# Shaping a nanobody against Csm2

The target is the CRISPR system Cms protein Csm2 from Thermosyntropha, or possibly one domain of it.

Target sequence: MAQTAAKSQDLIERARSIVEDMKGNDGKLAITTSQIRKFLAGVNRLENKYRIFKNDYISQHGRKPDKLPAEMEQEIRFLEVKLIYQVGRENNNYKKEKLKQFYNHLAPDIKNIGNNPEKFEEFCRLMEAITAFHKYEGGGE

Starting nanobody (VHH, 115 residues): QVQLQESGGGLVQAGGSLRLSCAASGSISGWYAVTWYRQAPGKQREWVATMSSSGSTAYASSVEGRFTLSRDNAKNTVYLQMNSLKPEDTAVYYCNLRKDLSDYWGQGTQVTVSS

The site was almost entirely helical. One stretch of the target presented D10, E13, R14, S17 and D21, while another ran from E97 through N104 to K111. Numbering is sequential along each chain, without an antibody scheme.

All structures and outcomes here were computed from models of the interface, not measured. Each step was compared with the baseline, the best design up to that point.

## Step 1: S52T and A58S

Predicted affinity fell sharply. In CDR2, S52 had hydrogen-bonded to the target's D21, and A58 had rested against its E13. Threonine added a methyl group and serine a hydroxyl, but the variant could not be placed reliably, leaving the cause unclear.

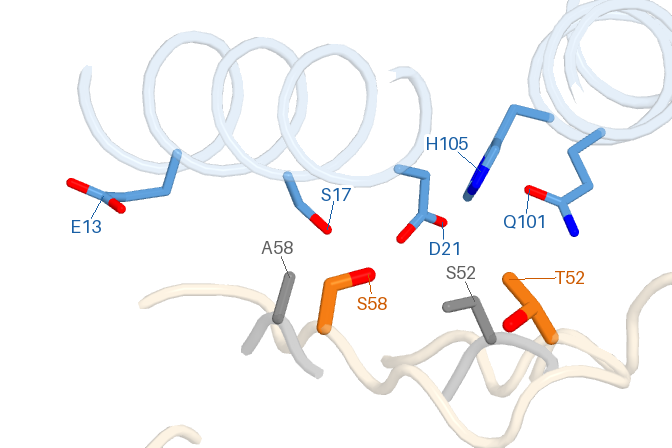
S52T and A58S near the target's E13, S17 and D21, with old side chains gray, new ones orange and target residues blue. These views use one predicted model apiece and draw its polar contacts as dashes; a bond that most other predictions lack is treated as absent in the text.

## Step 2: Y59G and D103S

The predicted effect was strongly negative. Y59 in CDR2 had only grazed the target's E13, as D103 in CDR3 had its P108 and K111. No dependable model emerged, and such faint contacts did not explain the loss.

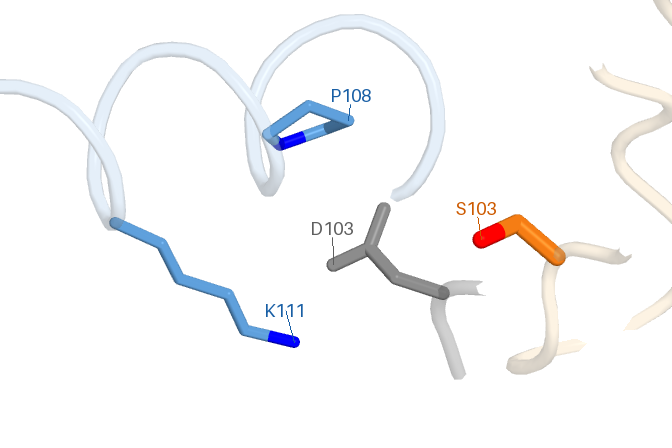
D103S beside the target's P108 and K111.

## Step 3: R98Q and L101R

This variant was expected to be a much weaker binder. In CDR3, R98 had hydrogen-bonded to the target's N104 and touched P108, while L101 lay against the target's K100 and Y103. The new arrangement was uncertain, though arginine so near a lysine may have brought repulsion.

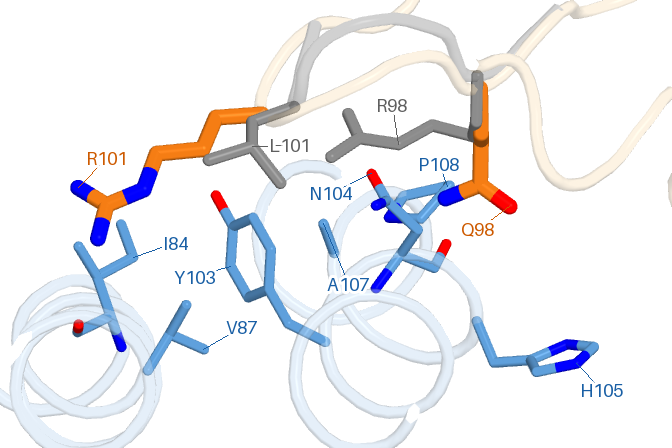
R98Q and L101R, overlaid on the baseline pose, near the target's Y103, N104 and P108.

## Step 4: A58T and D103E

The pair was predicted to be very harmful. Threonine put a branched side chain where alanine had met the target's E13, and glutamate lengthened the acid near its K111. Without a trustworthy pose, neither change could be singled out.

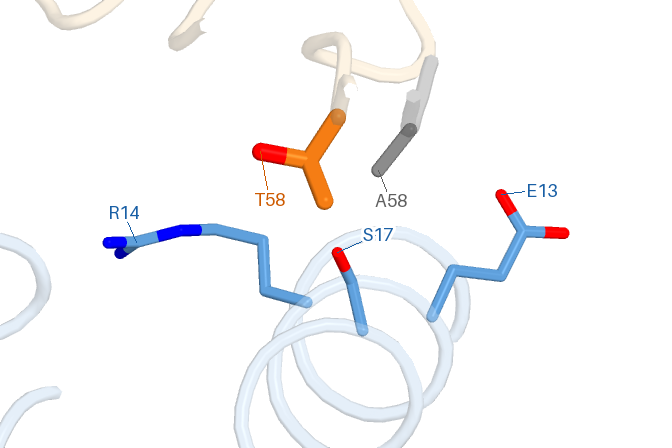
A58T near the target's E13, R14 and S17.

## Step 5: S54V and R98Q

Predicted affinity dropped steeply, and the binding position was unresolved. S54 in CDR2 had touched the target's D21, a carboxylate that valine's side chain cannot hydrogen-bond to. Glutamine also removed the binder's charge beside the target's N104.

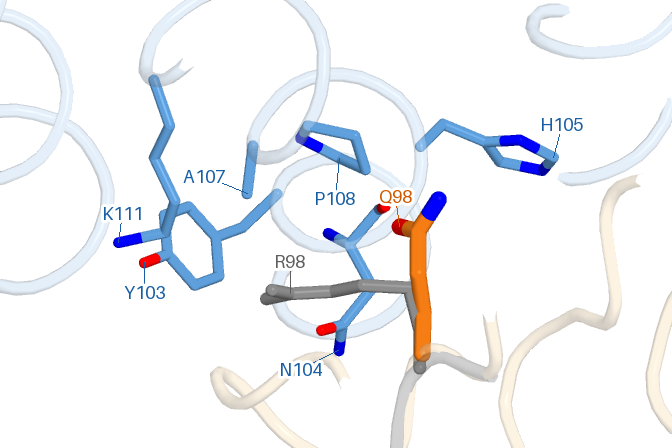
R98Q, overlaid on the baseline pose, near the target's N104 and P108.

## Step 6: Y32K, S52N and S53G

A far weaker binder was expected. Y32 in CDR1 had hydrogen-bonded to the target's E97 and covered its K100, Q101 and N104. In CDR2, S52 had bonded to the target's D21 and S53 had brushed its Q101. Losing the ring may have mattered, but no reliable structure supported that inference.

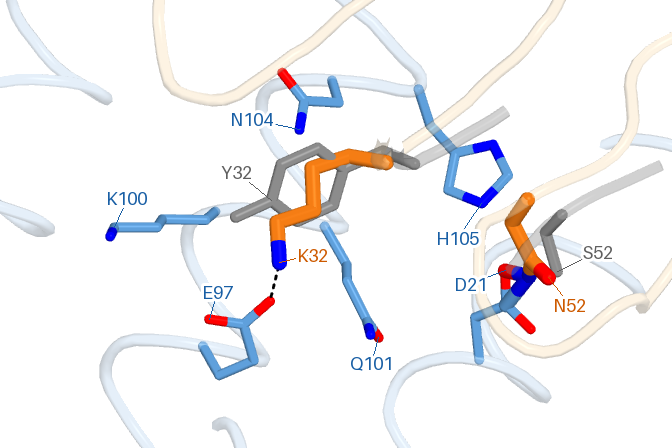
Y32K and S52N near the target's D21, E97, K100 and Q101.

## Step 7: A58S and S102I

The predicted effect was heavily negative, with no convincing placement. S102 in CDR3 had scarcely reached the target's N104. This was another loss involving a hydroxyl at binder position 58, facing the target's E13, though again it came with a second change.

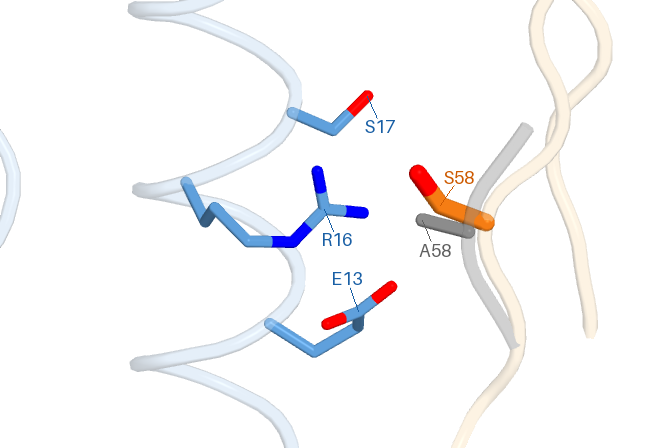
A58S, overlaid on the baseline pose, near the target's E13, R16 and S17.

## Step 8: S52T and S56T

Together these were predicted to be highly harmful. Both CDR2 serines had hydrogen-bonded to the target's D21. Threonine keeps the hydroxyl, so adjacent methyl groups may have crowded the loop, but the model was too uncertain to tell.

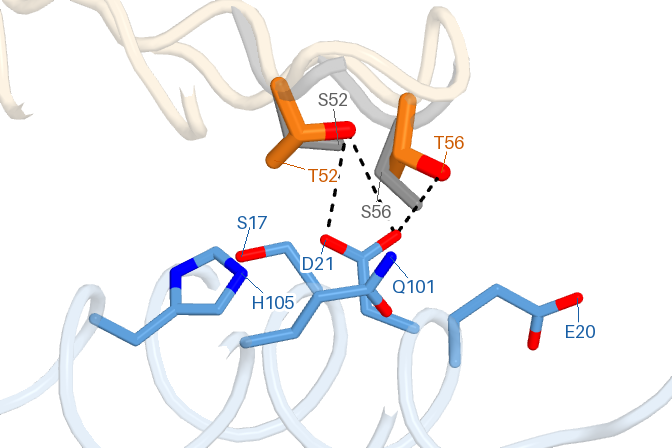
S52T and S56T near the target's S17, E20 and D21.

## Step 9: S53N and S56Y

Predicted affinity fell a long way. The binder's S53 had made only glancing contact with the target's Q101, whereas S56 had bonded to its D21. Tyrosine carries its hydroxyl much farther out and might have overshot, although the pose was doubtful. The starting design remained the baseline.

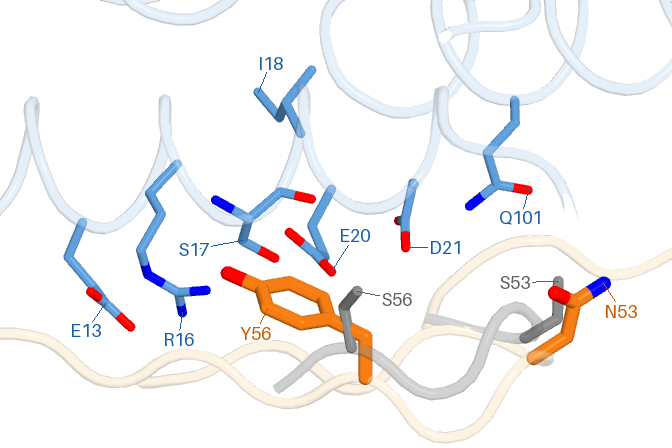
S56Y and S53N, overlaid on the baseline pose, near the target's S17, D21 and Q101.

## Step 10: A33I and S52T

Predicted affinity rose sharply, and both changes entered the baseline. A33 in CDR1 had lacked a steady contact, but isoleucine reached the target's N104 and H105. T52 kept the hydrogen bond to the target's D21 and added contact with its S17 and H105. Both larger side chains plausibly filled space around that histidine.

Nearby, the binder's W31 settled against the target's K98 and Q101, and the S53 backbone bonded to its D21. The binder's Y32 lost its hydrogen bonds and its contact with the target's K100. Since S52T had also appeared in losing pairs, its value probably depended on its partner.

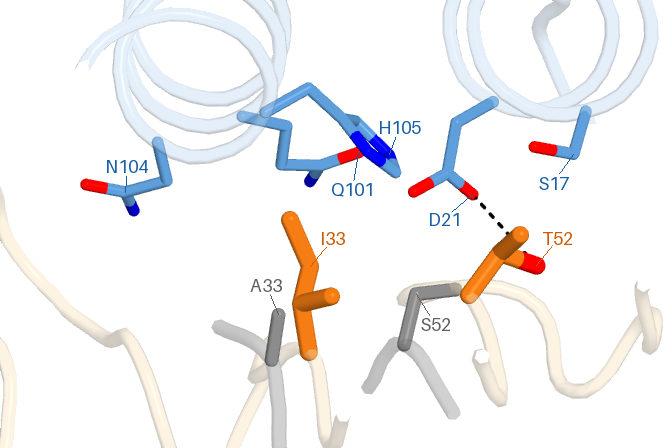
S52T and A33I near the target's S17, D21, N104 and H105.

## Step 11: W31Q and T52K

The variant was expected to be a much weaker binder and had no credible pose. The binder's W31 had spread across the target's Y94, K98 and Q101, a surface glutamine could hardly match. Lysine offered a charge complementary to the target's D21, but may have been too long for the space T52 occupied.

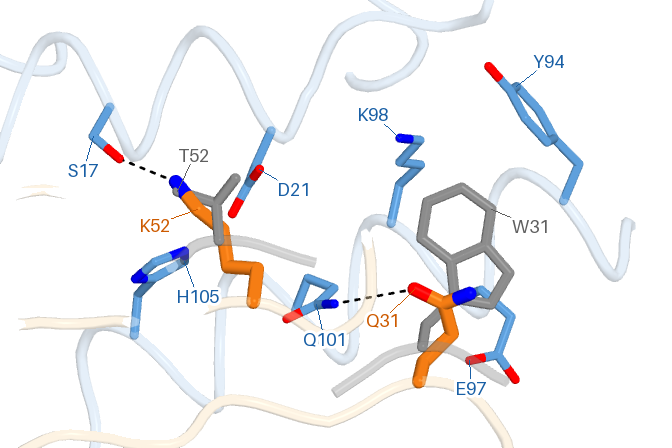
T52K and W31Q near the target's D21, Y94, K98 and Q101.

## Step 12: R98L and L101Q

The predicted effect was markedly negative. The binder's R98 had lain along the target's N104 and P108, and L101 against its I84, K100 and Y103. The new geometry was unsettled, but glutamine probably suited that largely hydrophobic patch less well than leucine.

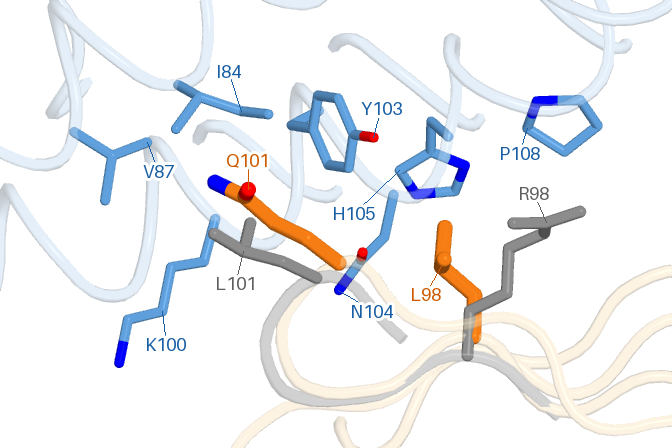
L101Q and R98L, overlaid on the baseline pose, near the target's I84, Y103 and N104.

## Step 13: K99R, S102L and D103E

These CDR3 changes were predicted to be helpful and were carried forward. R99, like the lysine before it, only skimmed the target's N104. L102 turned a faint contact with that asparagine into a backbone hydrogen bond, suggesting a shift in the loop. E103 just reached the target's P108 and K111, where aspartate had held no steady contact.

The binder's W31 also left the target's K98, hydrogen-bonded to its E97 and met its K100 and N104. The gain could not be assigned to one change.

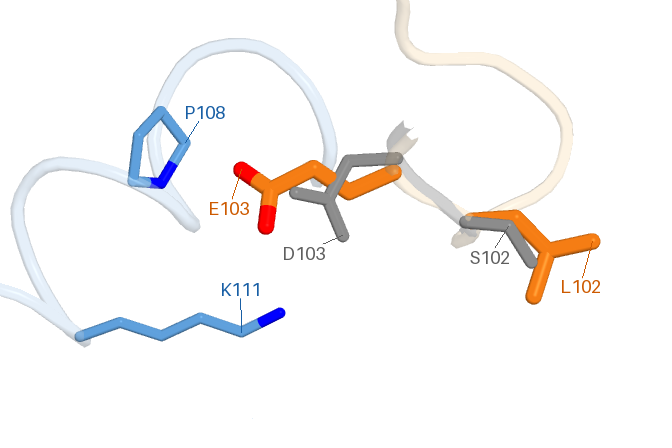
S102L and D103E near the target's P108 and K111.

## Step 14: W31V and A58M

Predicted affinity declined severely. Valine lacked both the broad ring that had covered the target's K100, Q101 and N104 and the NH available to its E97. Methionine added bulk against the target's E13. Either might have hurt, as the complex could not be modelled with confidence.

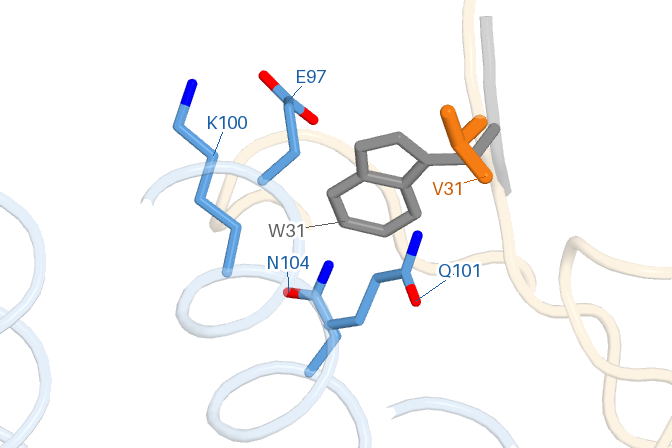
W31V near the target's E97, K100, Q101 and N104.

## Step 15: S53I, R99K and L101D

The trio was predicted to be very harmful, and its placement was unreliable. Isoleucine removed a hydroxyl that had bonded to the target's D21 and Q101, while R99K reversed a change at a marginal contact. Aspartate could in principle pair with the target's K100, but it probably replaced leucine poorly against the target's Y103.

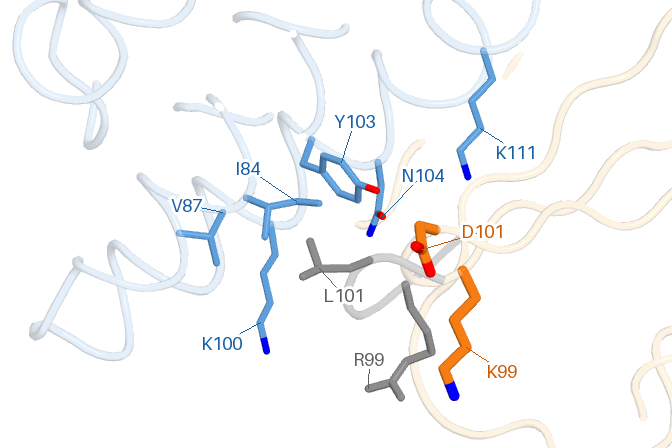
L101D and R99K near the target's K100, Y103 and N104.

## Step 16: S54Y, A58R and Y59S

A much weaker binder was expected. Y54 gave up serine's hydrogen bonds to the target's D21 and instead reached its K23, G24 and N25. R58 formed salt bridges with the target's E13 and E20 but came close to its positively charged R16. S59, like tyrosine, hardly met the target.

The binder's W31 also lost its contacts with the target's E97, K100 and N104. The new interactions apparently did not repay those displaced.

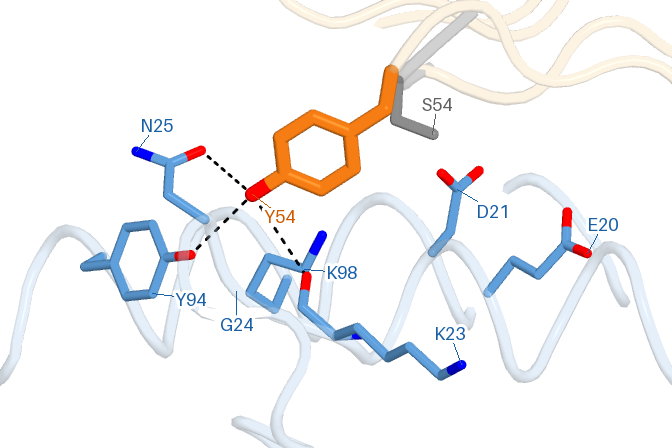
S54Y near the target's D21, K23, G24 and N25.

## Step 17: S53A and R98G

The predicted effect was positive, and both changes were kept. A53 lost serine's side-chain hydrogen bonds but retained the backbone bond to the target's D21 and contact with its Q101. G98 gave up arginine's packing against the target's N104 and P108.

Meanwhile, the binder's L101 gained contact with the target's V87, and E103 with its A107 and P108. Glycine may have let CDR3 settle closer, which the glutamine and leucine tried earlier perhaps could not, though its effect was not isolated.

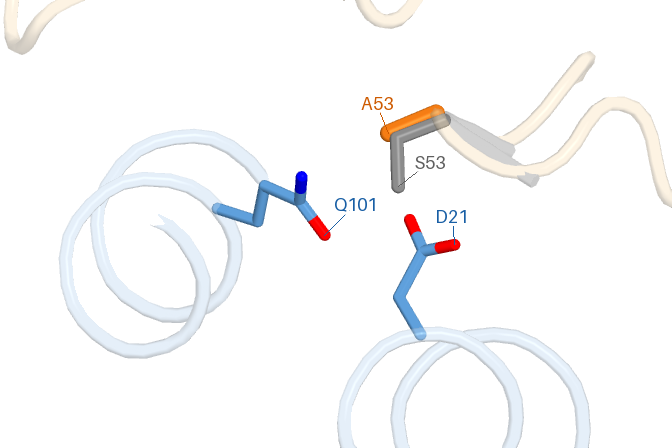
S53A beside the target's D21 and Q101.

## What the predictions favor

The best design carried A33I, S52T, S53A, R98G, K99R, S102L and D103E. Its interface was modelled with confidence, and it was expected to be a far stronger binder than the start.

Final sequence: QVQLQESGGGLVQAGGSLRLSCAASGSISGWYIVTWYRQAPGKQREWVATMTASGSTAYASSVEGRFTLSRDNAKNTVYLQMNSLKPEDTAVYYCNLGRDLLEYWGQGTQVTVSS

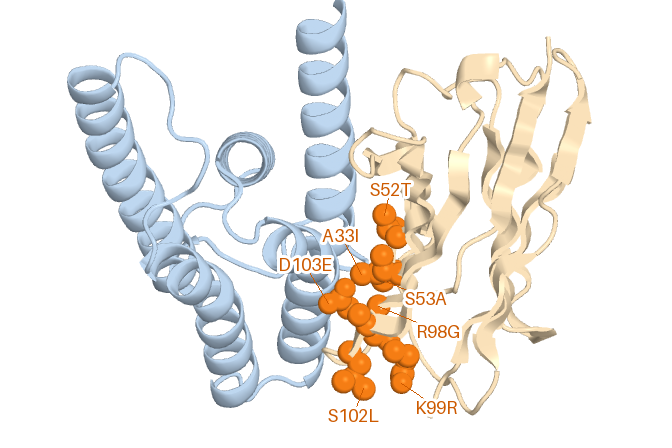
The final complex, with the target pale blue, the binder pale orange and side chains differing from the start as orange spheres.

The predictions favored a broad aromatic at binder position 31, bonding to the target's E97, and branched side chains at 33 and 52 against its H105. Around the target's D21 they favored a compact CDR2, with hydroxyls at 52 and 54 and a small residue at 53. Framework residues W47 and S61, never varied, held the region around the target's D10.

In CDR3, the favored pattern was glycine at 98, leucine at 101 against the target's V87 and Y103, backbone bonds from 100 to 102 to its N104, and glutamate at 103 forming a salt bridge with its K111.

Changes always came in groups, so the cautions are inferences. The predictions argued against shrinking the binder's W31, making L101 polar or charged, replacing A58, or putting long side chains near the target's D21.